User: The target is 50S ribosomal protein L29 from Planctomycetota.

Target sequence: MNIEITDRERELLLDILRDRLGTLREQIHHARTFRFREMLKDMQQVLKELIEKLDAAGQPTAAAGSRTHGESP

Starting nanobody, numbered sequentially: QVQLVESGGGLVQPGGSLRLSCAASGFTFSLRAMGWYRQAPGKQRELVARFIDEDVTRYADSVKGRFTISGDNAKNTVYLQMNSLKPEDTAVYYCNARFFSYSSGGEVYDYWGQGTQVTVSS

A model of the two together, with the target as the first chain:
Amino acid sequence: MNIEITDRERELLLDILRDRLGTLREQIHHARTFRFREMLKDMQQVLKELIEKLDAAGQPTAAAGSRTHGESP
Amino acid sequence: QVQLVESGGGLVQPGGSLRLSCAASGFTFSLRAMGWYRQAPGKQRELVARFIDEDVTRYADSVKGRFTISGDNAKNTVYLQMNSLKPEDTAVYYCNARFFSYSSGGEVYDYWGQGTQVTVSS
């Protein structure tokens, strides 16, 4: 299955997913049973792979707004 | 506004090490998606390393095992530790930050530093 997303959607998803990764890290740290902790670690791995995939699909872009320096490659 | 300040470049012998720093300022953020790119003379700028989260990093195949990207959220700084340097690592190294802005209904910006020269030669 393929879906198309824009750079804007991708960056928003990355922002959301990175926030979720942080909260998941805290859940893992405080998990009280081995089974629950292992379930959370499995979810964490899927989340990391999704984040990596979304990040790899993008390239640096210019947009309306501020740009400090340099040209894109 | 956003500012990226690179430091740590220089001249080093093959097999040596350097540590690059990129200090970010000018907006409220965590070290969410930052990276290092490099450009050698006569070549296109290429990815070196991405820091997406403290547990999620990506590397170009040519630097895996030799380079390590890391971040310090308290200092808004991303580091690139470069070990086992080779002459082909010679390039200008650029820091990049991607920024999703909510202020105009959501836009994506890319910010670049001025670059720091890394030269690996005898």
């Amino acid at each position: 299955m393929n879906i198309e997303i824009t750079d804007r959607e991708r960056e928003l998803l990355l922002d959301i997913l990175r926030d979720r990764l942080g909260t998941l890290r805290e859940q893992i740290h405080h998990a009280r049973t081995f089974r629950f902790r292992e379930m959370l670690k499995d979810m964490q791995q899927v989340l990391k792979e999704l984040i990596e995939k979304l990040d790899a699909a993008g390239q640096p872009t210019a947009a309306a707004g501020s740009r400090t320096h340099g040209e894109s490659p | 506004q956003v500012q990226l300040v690179e430091s740590g470049g220089g001249l080093v012998q093959p097999g040596g090490s350097l540590r690059l720093s990129c200090a970010a300022s000018g907006f409220t953020f965590s070290l969410r998606a930052m990276g290092w790119y490099r450009q050698a003379p006569g070549k296109q700028r290429e990815l070196v390393a991405r820091f997406i989260d403290e547990d999620v990093t990506r590397y170009a195949d040519s630097v895996k095992g030799r380079f390590t990207i890391s971040g310090d959220n308290a200092k808004n700084t991303v580091y690139l530790q470069m070990n086992s340097l080779k002459p082909e690592d010679t390039a200008v190294y650029y820091c990049n930050a991607r920024f999703f802005s909510y202020s105009s209904g959501g836009e994506v910006y890319d910010y670049w530093g001025q670059g720091t020269q890394v030269t690996v030669s005898s």

Expert: Every structure described here, and every rise, fall or lack of change in binding, is a computational estimate rather than a measurement.

User: The first variant is S30->T/D55->Y/R98->K. Binder S30 grazes target R18, binder D55 pairs with target R25 and touches K48, and CDR3's R98 salt-bridges target E11 near R10. What happens?

Expert: Computed binding goes down sharply, and no reliable pose emerges. Tyrosine cannot keep the salt bridge to R25, a plausible cost, though the mutations are not separated. The starting design remains the incumbent.

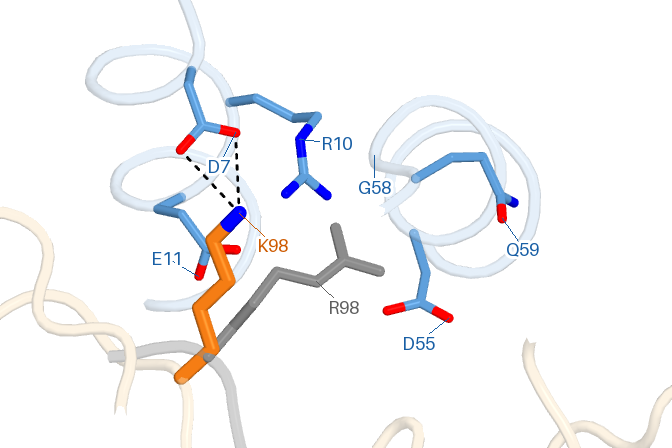
R98->K near target R10, E11 and D55, with the old side chain gray, the new one orange and target residues blue. The close-ups each come from a single predicted structure, whose polar contacts are dashed; only those that persist from model to model count as bonds in the text.

User: What about F100->Y/D110->Y in CDR3? F100 rests against target E11 and L12, while D110 touches target P60 and hydrogen-bonds to the T61 backbone.

Expert: This is expected to reduce affinity greatly, so it is dropped. The binder has no dependable placement, leaving no contacts to explain why.

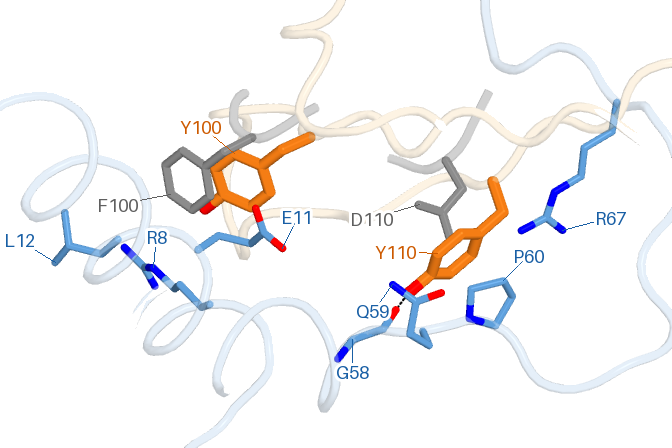
D110->Y/F100->Y near target E11, L12 and P60.

User: And F100->L/G105->Q/Y111->F? Besides those F100 contacts, binder G105 has a backbone hydrogen bond to target R8, and Y111 has no lasting partner.

Expert: Computed binding goes down, and the incumbent stays. L100 and Q105 keep the old contacts and F111 brushes target R67, but binder Y102 loses target L12, and binder I52 stops packing against R18 and I51. That looser fit may be the cost.

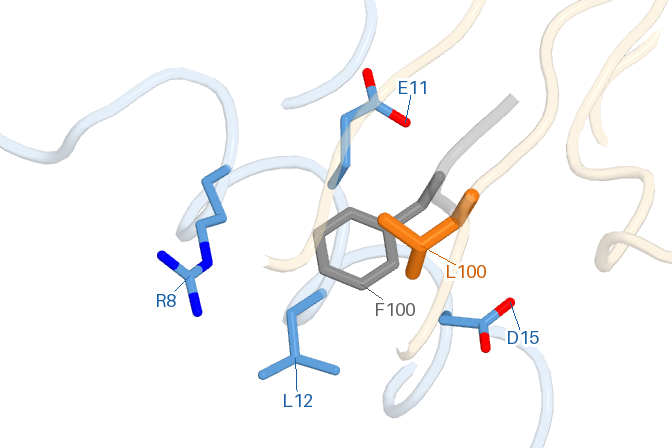
F100->L beside target R8, E11, L12 and D15.

User: Next is S30->R/I52->L. S30 in CDR1 only skims target R18. I52 in CDR2 lies against target R18, I51 and D55, with a backbone hydrogen bond to R18.

Expert: The pair is expected to enhance affinity and becomes the incumbent. R30 forms salt bridges with target D15 and D19, while L52 keeps only I51 and D55. Binder D55 also gains a salt bridge to target K48. Positive charge facing an acidic patch is a likely contributor, though leucine's share is unknown.

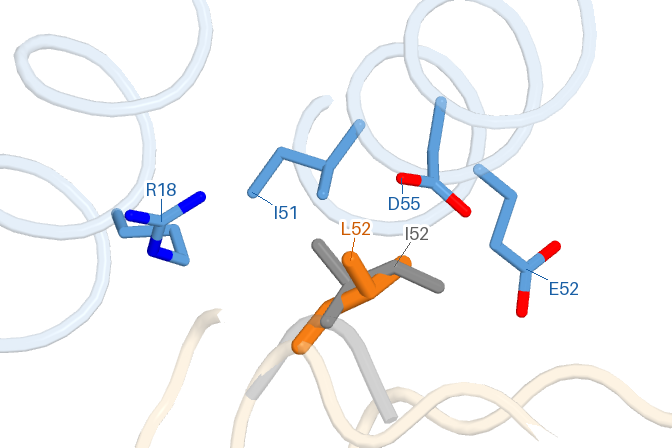
I52->L among target R18, I51, E52 and D55.

User: How does F100->Y/D110->Y fare on this background? F100 still meets target E11 and L12, but D110 now only brushes R67, H69 and G70.

Expert: Again computed binding drops steeply, without a trustworthy pose. R30 and L52 do not rescue the pair, and it is discarded.

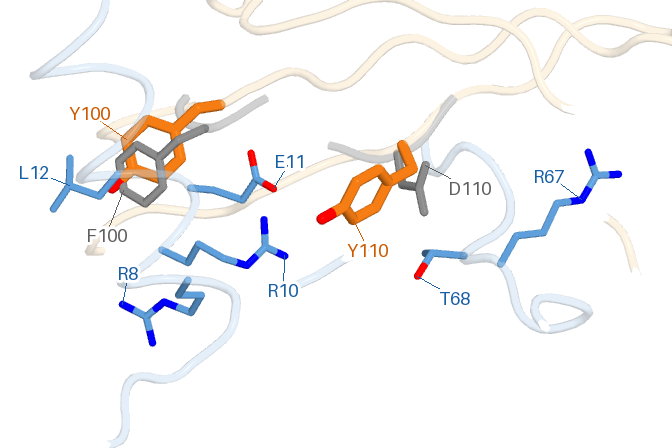
D110->Y/F100->Y overlaid on the incumbent's pose, near target E11, L12 and R67.

User: Suppose it is S104->R/D110->Y instead? S104 in CDR3 has no stable contact, and D110 has those same faint ones.

Expert: A large reduction in affinity is expected, so the incumbent holds. R104 finds no partner, while Y110 meets target P60 and hydrogen-bonds to the G58 backbone. Binder R32 and R98 gain salt bridges, but CDR2 loses contacts with target L21, K48 and I51, which may outweigh them.

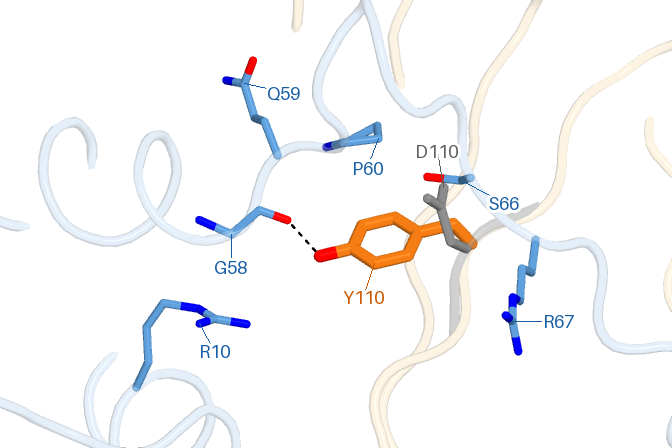
D110->Y near target G58, Q59 and P60, with the old binder overlaid on the new pose.

User: What of A33->W/Y111->K? A33 in CDR1 just reaches target R18, and Y111 now sits against target G70.

Expert: Computed binding falls a long way, and the variant is set aside with no credible pose. Tryptophan may be too bulky for alanine's space, but the lysine could also be responsible.

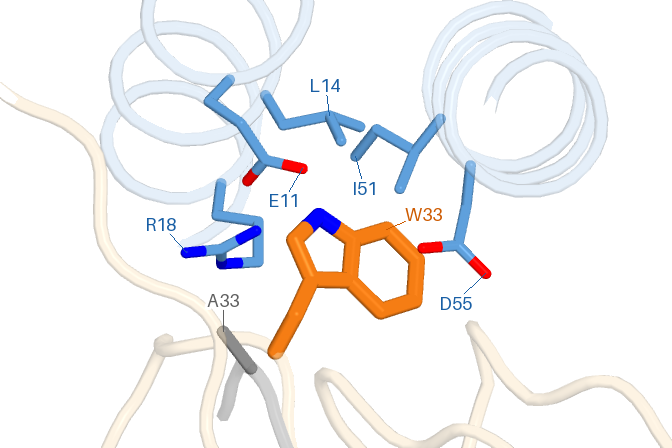
A33->W overlaid on the incumbent's pose, near target L14, R18 and I51.

User: Then R32->P/D110->Y? R32 in CDR1 makes only glancing contact with target R18, as D110 does with R67, H69 and G70.

Expert: Computed binding goes up, making this the incumbent. P32 still just grazes R18, while Y110 lies against target P60 and T61. Binder L31 gains a backbone hydrogen bond to R18 and N96 bonds to the P60 backbone, although binder D55 loses its K48 salt bridge. Rings pack well against proline, yet Y110 also appears in losing variants, so it may need P32, which could stiffen CDR1.

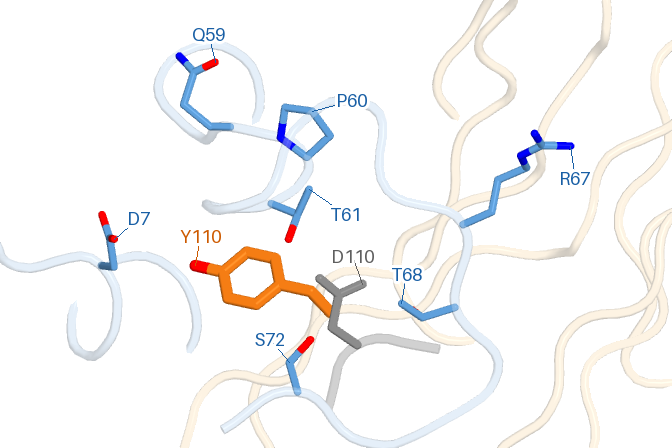
D110->Y near target Q59, P60 and T61.

User: Consider P32->Q/R98->V. P32 hardly meets target R18. R98 now salt-bridges target E11 and D55 and hydrogen-bonds to the backbone of D55, G58 and Q59.

Expert: Affinity is expected to be much reduced, and neither mutation is kept. The pose moves, with Q32 hydrogen-bonding to target E11 and R18 and touching L14 and D15, while V98 merely skims E11. Valine cannot replace arginine's polar network, a loss that probably exceeds anything glutamine adds.

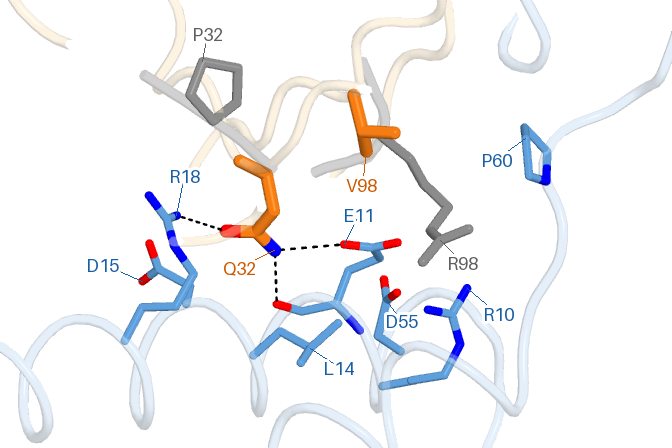
R98->V/P32->Q near target E11, D15, R18 and D55.

User: How about P32->Y/A33->E/G105->Y? Binder P32 and A33 lightly touch target R18, and the G105 backbone bonds to target R8.

Expert: Computed binding goes far down, with no convincing pose, and the incumbent stands. Each mutation enlarges a compact residue, so crowding or altered loop shape is a possible cause.

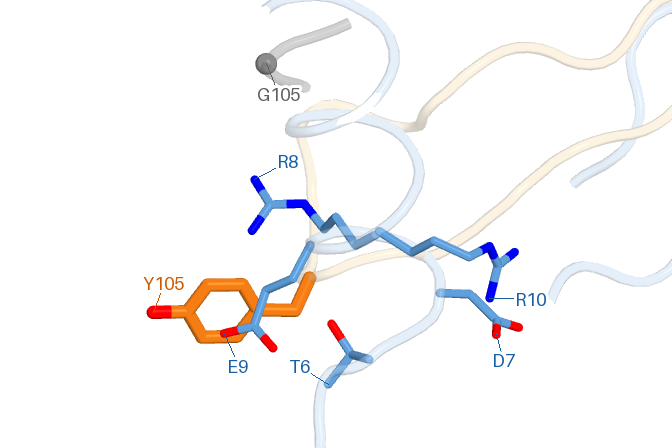
G105->Y overlaid on the incumbent's pose, near target D7, R8 and E9.

User: What does V56->I/Y110->D do? V56 in CDR2 contacts target K48 and E52, and Y110 covers target P60 and T61.

Expert: It is expected to reduce affinity and is not retained. I56 trades E52 for I51, and D110 hydrogen-bonds to the T61 backbone. Binder D55 regains its K48 salt bridge, but both position 110 and binder N96 lose P60, suggesting that the ring helps hold this target loop.

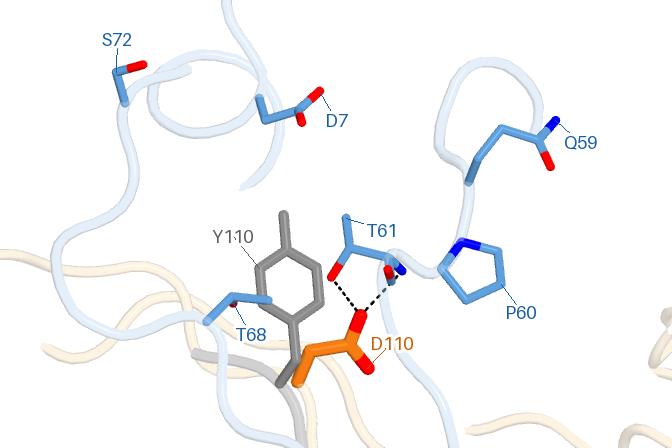
Y110->D near target Q59, P60 and T61.

User: And R30->E/L52->A? Binder R30 salt-bridges target D15, bonds to its backbone and leans on R18. L52 touches target I51 and D55, its backbone bonding to R18.

Expert: Down goes computed binding, by a wide margin, and the pose is uncertain. Glutamate would face acidic D15 and D19, and alanine would shrink a hydrophobic contact. Either could hurt, and both are rejected.

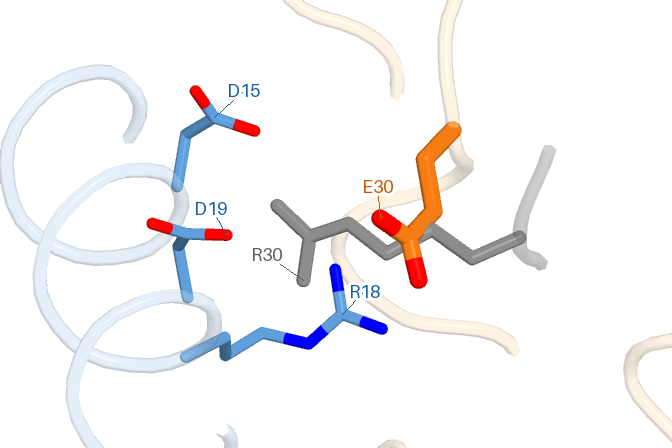
R30->E overlaid on the incumbent's pose, near target D15, R18 and D19.

User: What about R50->K/L52->Y in CDR2? R50 forms a salt bridge with target D55, which L52 also touches along with I51.

Expert: The expected reduction in affinity is large, with no reliable pose, so the incumbent stays. Lysine keeps the charge but has less reach, and tyrosine may overfill the space beside I51.

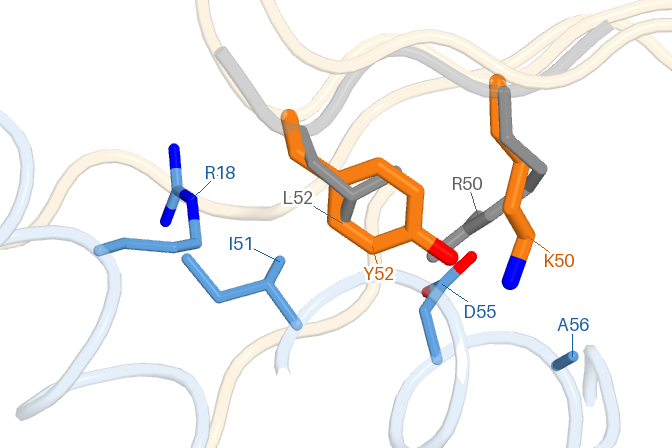
L52->Y/R50->K overlaid on the incumbent's pose, near target R18, I51 and D55.

User: Next is N96->L/G106->D/Y111->Q in CDR3. N96 touches target P60 and bonds to its backbone, the G106 backbone bonds to target R8, and Y111 rests on target G70.

Expert: Computed binding goes down heavily, and none is carried forward. In a shifted pose, L96 touches P60 without the hydrogen bond, D106 only grazes R8, and Q111 brushes target S72 and P73. Binder R58 loses its salt bridge to target D55, and R98 loses bonds to the target backbone. Together these polar links probably help position the binder.

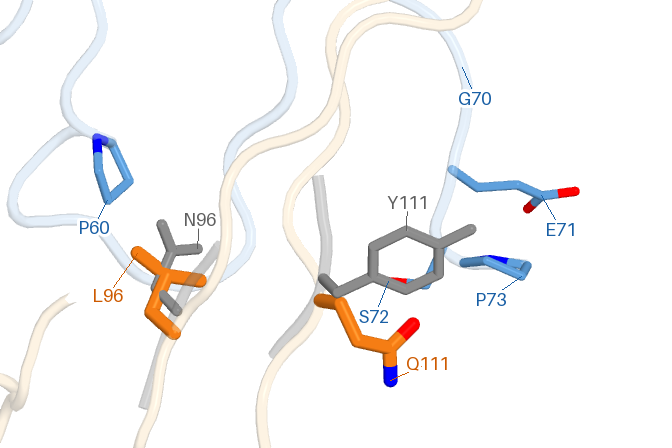
Y111->Q/N96->L near target P60, G70, S72 and P73.

User: And A33->L/Y110->D? Binder A33 skims target R18, while Y110 lies against P60 and T61.

Expert: This is expected to reduce affinity, leaving the incumbent in place. L33 reaches target L14 and R18, but D110 only brushes S66 and T68, and binder N96 again loses P60. Both reversions to aspartate lower computed binding, which supports tyrosine here, although neither comes alone.

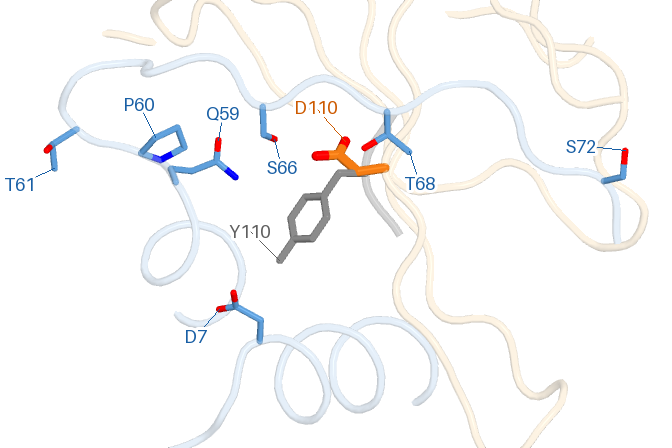
Y110->D near target P60, T61, S66 and T68.

User: What happens with F100->Y/S103->G/Y109->L in CDR3? F100 contacts target R8, E11 and L12, while S103 and Y109 have no persistent partners.

Expert: Computed binding goes up, and this becomes the incumbent. Y100 keeps E11 and L12, while G103 and L109 make no steady contact. Binder A33, Y102 and V108 gain packing against target R18, D15 and D7, respectively, though a few contacts elsewhere fade. The loop may settle differently, but the contacts do not single out a cause. Y100 also occurs in losing variants, so context seems to matter.

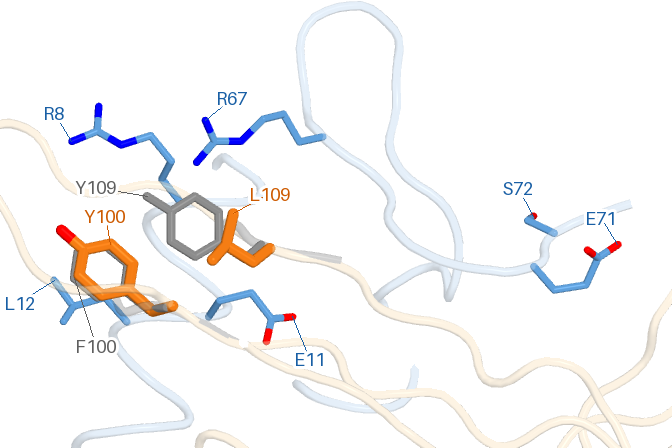
F100->Y/Y109->L near target R8, E11, L12 and R67.

User: Which design is best overall, and what does this target want?

Expert: The best carries S30->R/R32->P/I52->L/F100->Y/S103->G/Y109->L/D110->Y. Its computed binding is far above that of the start, with a confidently predicted interface.

Final sequence: QVQLVESGGGLVQPGGSLRLSCAASGFTFRLPAMGWYRQAPGKQRELVARFLDEDVTRYADSVKGRFTISGDNAKNTVYLQMNSLKPEDTAVYYCNARFYSYGSGGEVLYYWGQGTQVTVSS

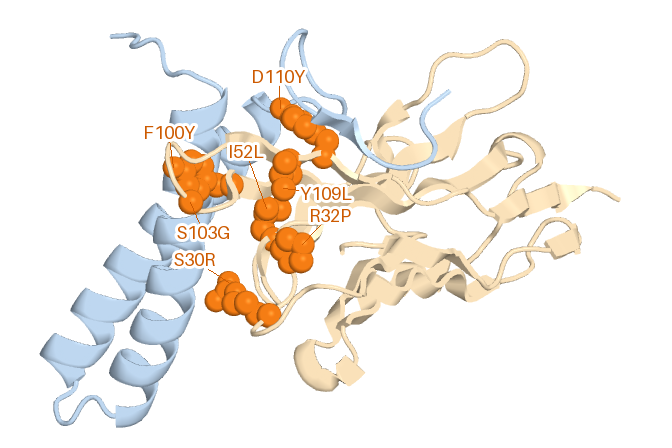
The final complex, with the target pale blue, the binder pale orange and side chains differing from the start as orange spheres.

The predictions favor matched charges along the target's helices: binder R98 for target E11 and D55, R50 and R58 for target D55, and acidic binder residues 53 to 55 for target R25. Binder R30 is also favored, though it ends up against target R18 without its earlier salt bridges.

For packing, they favor a medium aliphatic residue at binder 52 against target I51, aromatics at 100 and 102 against target L12, and Y110 with N96, Y37 and W112 around target P60. Proline at 32, alanine at 33 and glycines at 105 and 106 keep the binder compact beside target R18 and R8.

They disfavor replacing R98 or R50, even with lysine, putting an acid at 30, shrinking or enlarging 52, and adding bulk at 32 or 33. Because every variant combines mutations, these preferences remain inferences that may depend on neighboring residues.